Editing a nanobody against a tail fiber assembly protein

Our target is a tail fiber assembly protein from Gammaproteobacteria: MKKPEFIEGLHPIIKWAEIRKYRDHLISETDWTQMPDAPLSSAQKTEFANYRQALRDVPNNAGDPDDVEWPEKPAI

Our starting binder is a nanobody, numbered straight along its chain: EVQLVESGGGVVQPGGSLRLSCAASGFTISGKDMYWYRQAAGIERELIAAIFERDETDYVDSVKGRFTISRDNSENTMYLQMNSLRAEDTGLYYCATPDESKKSPLDNYWGQGTLVTVSS

Folding the sequences together gives this model.
Amino acid sequence: MKKPEFIEGLHPIIKWAEIRKYRDHLISETDWTQMPDAPLSSAQKTEFANYRQALRDVPNNAGDPDDVEWPEKPAI
Amino acid sequence: EVQLVESGGGVVQPGGSLRLSCAASGFTISGKDMYWYRQAAGIERELIAAIFERDETDYVDSVKGRFTISRDNSENTMYLQMNSLRAEDTGLYYCATPDESKKSPLDNYWGQGTLVTVSS
């Protein structure tokens, strides 16, 4: 799934729907990092947990869907 | 076959309340984006409320605080609770869900609409 790009005149609520789908995709890509047997250090697990929380907060951080800034995924 | 059937419209005084229903068949509404639109005479159909895949909601400013979208997955039915109704809320109310076989987020399945009339 790609980062949303919006056609001109798209209703803001529809833009938020697309943003929420992409947010959920990014969260799901990192579900493995939260498994008990994931091959990550404690510091790496914490970095991914913080990233996932930043993703959950995306719809609350911007009033305008065109101003959304995506958190950077931690490096492994 | 995907179908959406709205009901609950009627005539109501200003300040009154109505609850609209959108009964879905041919798909499961759980985890789907669902919308309410309305259309007043002489203007384009407008989106007014959304319930998203994770049950988060959004509203246009003109209805925020007065209208509440919700769904009951066990009944496969979405609702719109409309309080503090005003004359400008008069119109035909439609429920919609994106047709996910299409690429555009503007391609929806639609119901036939239910009429809401707010008059003194």

Every structure and every change in binding here is a computer prediction, not a measurement.

We begin with R54D, in the binder's CDR2 loop. The arginine forms a salt bridge with the target's D24, but also lies near two positive target residues, R23 and R56. This variant comes out behind in the prediction. The aspartate finds no lasting partner, so it seems we give up a salt bridge for little in return. The starting design remains the incumbent, our best so far.

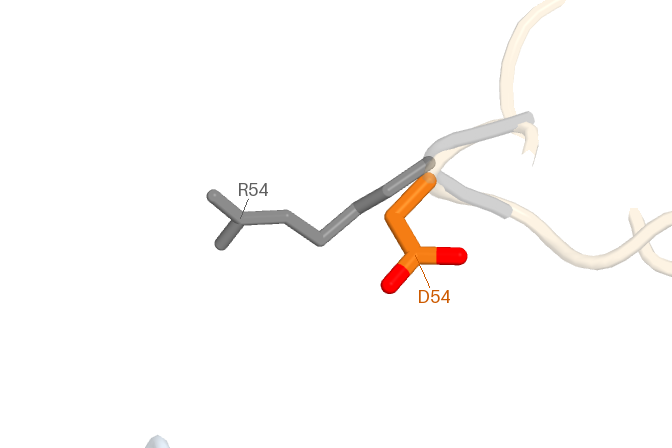
R54D, with the old binder laid onto the new pose, the old side chain gray and the new one orange; target residues, otherwise blue, are too distant to appear. Each close-up shows one of several predicted models, with close polar atoms joined by dashes; the text follows the consensus of the predictions, so the two can differ.

Now take F52Y/E53S/R54D. The binder's F52 rests against the target's I13, W16, A17 and R20. Its neighbor E53 touches target K21, close to the negative D24 with which binder R54 pairs. The result is a predicted gain, and all three edits enter the incumbent. Y52 keeps the ring contacts and adds a hydrogen bond to the backbone of I13, S53 hydrogen bonds to D24, and D54 takes over the salt bridges to target R20 and R23 from binder E56. Perhaps removing the acid beside D24 lets the loop settle where D54 is useful, though we cannot credit any one edit.

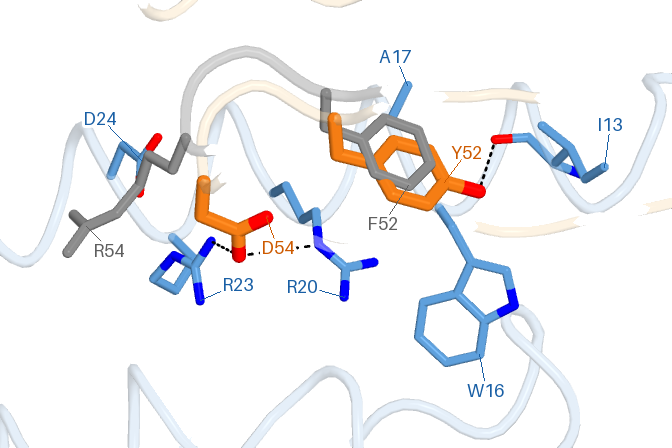
F52Y and R54D among target residues I13, W16, A17, R20, R23 and D24.

D54P/E56Y/Y59N replaces that bridging aspartate and two other CDR2 residues, E56 and Y59, which graze the target's R20 and I13 respectively. This is a far poorer predicted binder. It cannot be placed reliably on the target, so we have no new contacts to read. Removing two acids near the arginines could be responsible, as could constraining the loop with proline.

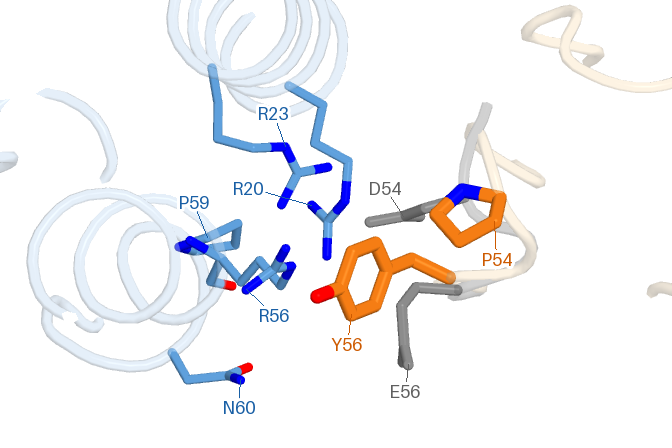
D54P and E56Y laid onto the earlier design's pose, near target R20, R23, R56, P59 and N60.

In Y59I/P98Y, both binder positions are peripheral: Y59 brushes the target's I13, and P98, in CDR3, brushes its K21. The prediction puts this variant far behind. I59 has no consistent contact, and Y98 still only skims K21. The contacts do not explain so large a loss.

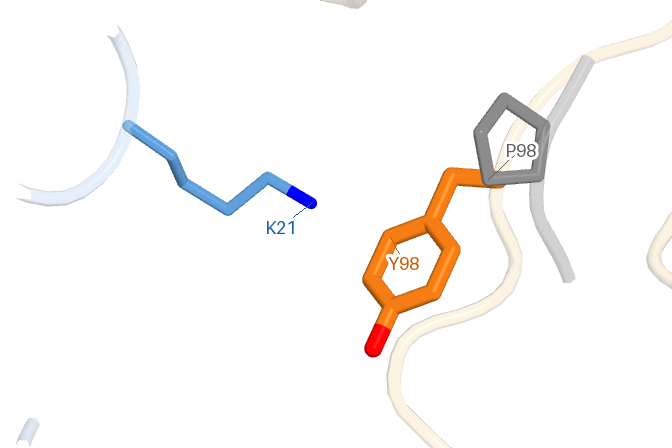
P98Y beside the target's K21.

What about S53G/D54N? The binder's serine hydrogen bonds to target D24, and its aspartate pairs with target R20 and R23. We get a large predicted loss. Glycine has no hydroxyl to offer, and asparagine, similar to aspartate in shape but neutral, hardly engages the arginines. Binder E56 regains a salt bridge to R20, but that apparently cannot replace what the pair provided.

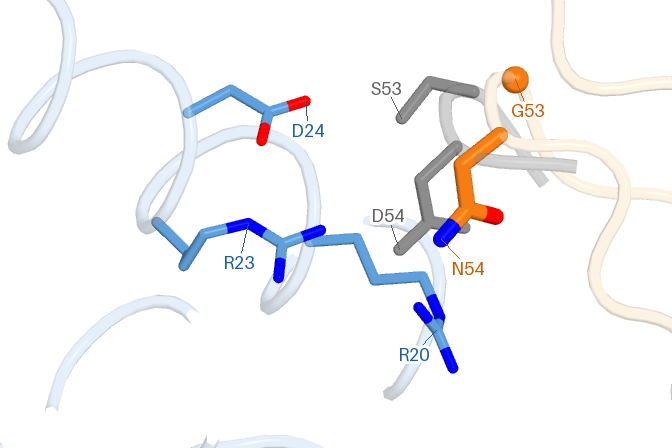
S53G and D54N with target R20, R23 and D24.

We move to CDR1 for D33E. In the incumbent, this aspartate makes only glancing contact with the target's A17 and K21. The variant comes out ahead in the prediction and becomes the incumbent. Glutamate, one carbon longer, lies against both residues, and the binder's E100, in CDR3, gains a salt bridge to K21. Since the charge is unchanged, the benefit probably comes from closer packing, the new bridge, or both.

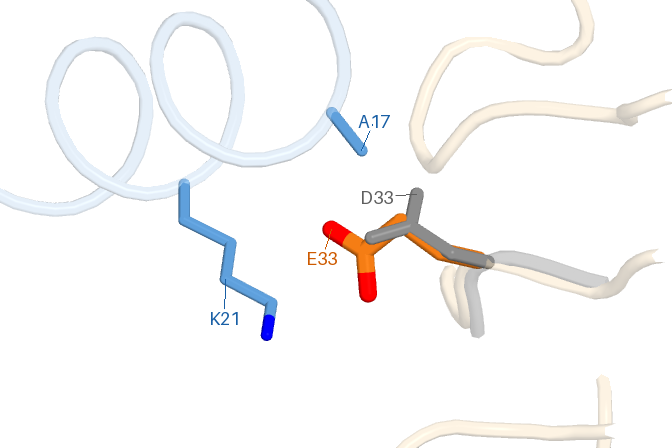
D33E next to target A17 and K21.

E33T/Y52F changes that same glutamate, lying on target A17 and K21, along with the binder tyrosine that hydrogen bonds to the backbone of target I13. This is a better predicted binder, and we carry both edits forward. T33 only grazes A17, while F52 loses the hydrogen bond but keeps the ring against target I13, W16, A17 and R20. The contacts offer no clear reason for the gain. There may be less cost in stripping water from polar groups, but we cannot separate the two edits.

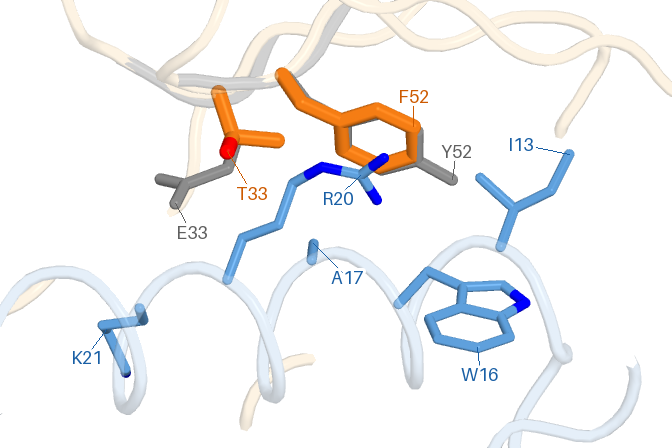
E33T and Y52F with target I13, W16, A17, R20 and K21.

With D54R, we restore the binder's original arginine in place of the aspartate that bridges target R20 and R23. It is a predicted loss. R54 pairs with target D24 again, near the positive R23 and R56, and binder E56 resumes the bridges to R20 and R23. Notice that the opposite swap also lost in the starting design. The preferred charge here seems to depend on the rest of the binder, plausibly on whether position 53 holds glutamate or serine, although position 33 differs too.

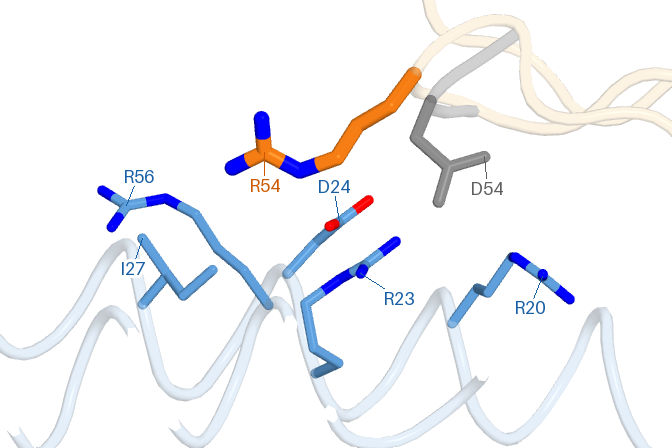
D54R among target R20, R23, D24, I27 and R56.

Next comes A50Y/D54Q, both in CDR2. The small A50 just reaches the target's I13, and D54 holds the two target arginines. This variant falls far behind in the prediction, with no trustworthy placement on the target. A tyrosine may be too bulky for the alanine's space, and glutamine lacks the charge for a salt bridge. Either could account for the result.

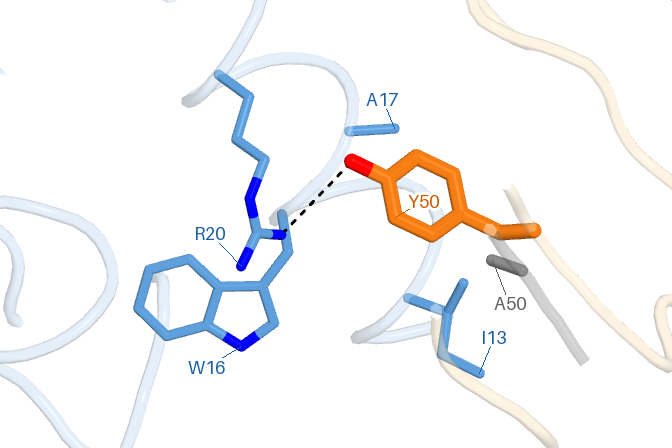
A50Y with target I13, W16, A17 and R20.

Y35W/D54E/E100N edits all three CDRs. Binder Y35 lightly touches target I13, I14 and A17, while D54 pairs with target R20 and R23, and E100 with target K21. We end up with a poorer predicted binder. W35 sits more fully against I14 and A17, and E54 keeps both salt bridges, but N100 scarcely reaches K21. Losing that charge pair is a plausible cause, though the larger ring or longer acid could contribute.

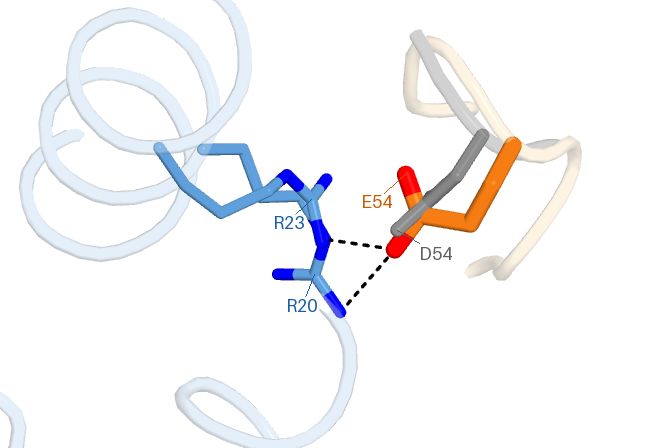
D54E with the target's R20 and R23.

Consider F52I/S53T/L106N. The binder's F52 spans target I13, W16, A17 and R20, S53 bonds to target D24, and L106, in CDR3, leans on target L10. The predicted loss is large. I52 retains only A17 and R20, T53 loses the hydrogen bond, and N106 still meets L10. Binder D54 also loses both salt bridges, which suggests that the disturbance spreads along CDR2.

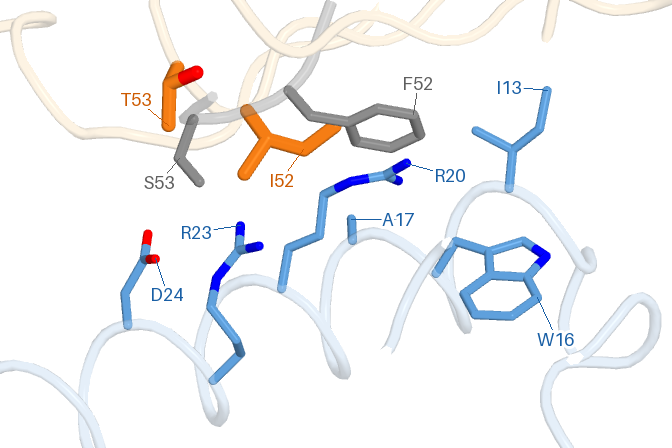
F52I and S53T with target I13, W16, A17, R20, R23 and D24.

F52I alone isolates one of those edits, exchanging the ring on that same target patch for a branched side chain. It too lands far behind in the prediction. Contact with target I13 and W16 disappears, and binder E56 replaces D54 as the partner of target R20. So this edit suffices for a large loss. Being hydrophobic is apparently not enough here, and the reach and flat face of the ring probably matter.

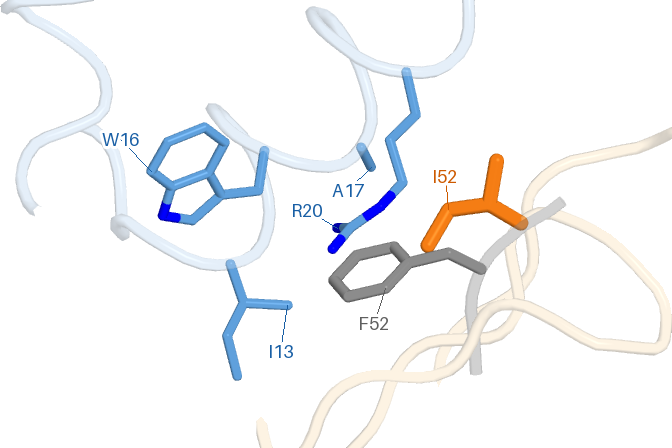
F52I beside target I13, W16, A17 and R20.

D54W puts a large aromatic group where the binder's aspartate pairs with target R20 and R23. The variant is a much poorer predicted binder. Tryptophan lies against R20 but can form neither salt bridge, and binder F52 loses touch with target W16. Packing seems a weak substitute for charge pairing here, and the bulk may also displace the nearby ring.

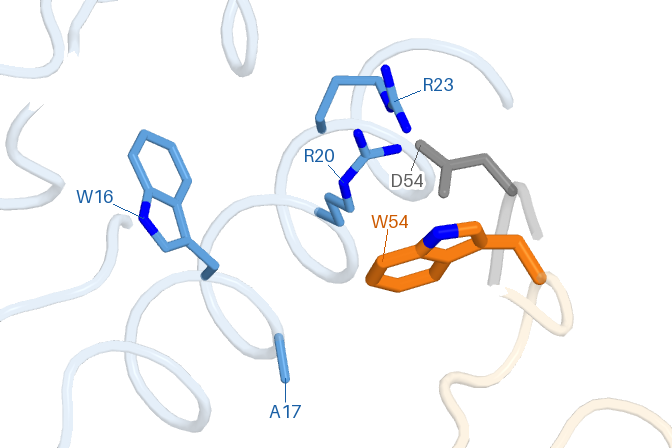
D54W with target W16, A17, R20 and R23.

In T33D/D55G/K102L, the binder's T33 starts out skimming target A17, while D55 in CDR2 and K102 in CDR3 have no regular target contact. The outcome is a large predicted loss. D33 forms a salt bridge with target K21 but sits near the target's negative E18, and binder S53 loses its bond to target D24. Repulsion may outweigh the new pair, or the other edits may alter the loops without touching the target.

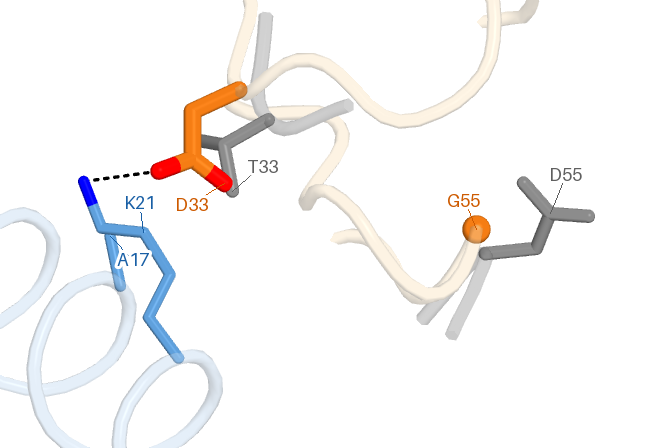
T33D and D55G, shown with target A17 and K21.

F52E/D54K swaps the binder ring lying on target I13, W16, A17 and R20 for an acid, and the aspartate paired with target R20 and R23 for a base. This proves a far poorer predicted binder. E52 gains a salt bridge to R20 but gives up I13 and W16, while K54 rests against target D24 with no salt bridge. One new charge pair probably cannot repay the loss of two others and much of the ring's packing.

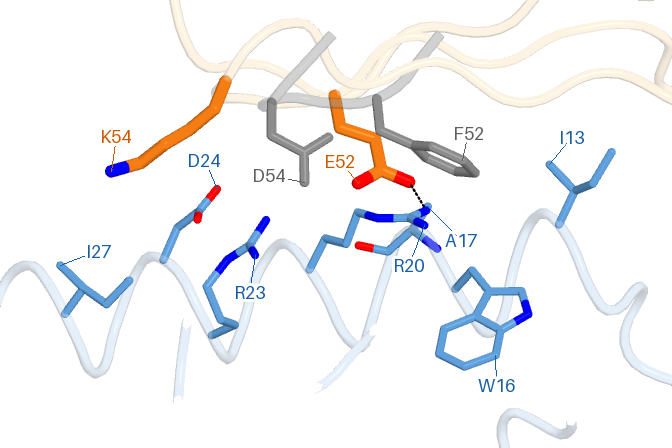
F52E and D54K among target I13, W16, A17, R20, R23, D24 and I27.

F52W/Y59F enlarges the binder ring that covers target I13, W16, A17 and R20, and removes the hydroxyl from a tyrosine that brushes I13. In the prediction, it comes out far behind. W52 touches the same residues, and binder L47 gains a backbone hydrogen bond to target H11. However, binder S53, D54 and E100 lose their links to target D24, R23 and K21 respectively. The bigger ring may shift the binder away from those partners, though Y59F could share the blame.

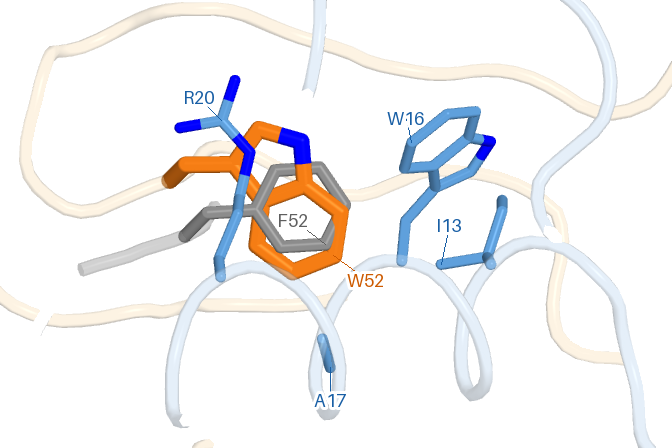
F52W with target I13, W16, A17 and R20.

That leaves the incumbent as our best design overall. It differs from the start by D33T/E53S/R54D and is a far better predicted binder, with a confidently modelled interface: EVQLVESGGGVVQPGGSLRLSCAASGFTISGKTMYWYRQAAGIERELIAAIFSDDETDYVDSVKGRFTISRDNSENTMYLQMNSLRAEDTGLYYCATPDESKKSPLDNYWGQGTLVTVSS

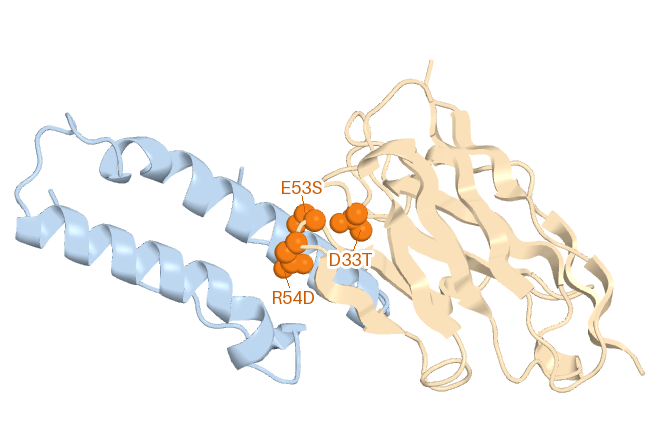
The whole final complex, with the target pale blue, the binder pale orange, and the side chains that differ from the start as orange spheres.

So what does this target want from a binder? The predictions favor a CDR2 that fits closely along one target helix, with phenylalanine at 52 covering target I13, W16, A17 and R20, serine at 53 hydrogen bonding to target D24, and aspartate at 54 pairing with target R20 and R23. Treat these as a set, since the aspartate alone is a predicted loss in the starting design.

Around that core, the favored design has an acid at binder position 100 for target K21 and a small, neutral threonine at 33. Binder L47, D58, P105 and L106 cover the largely hydrophobic patch around target L10, I13 and I14, though no variant tests them singly. The predictions argue against replacing the ring at 52 with a branched or charged side chain, and against a neutral or positive residue at 54 once serine is beside it. Less certainly, because those edits come with others, they discourage extra bulk at 50, 52 and 98.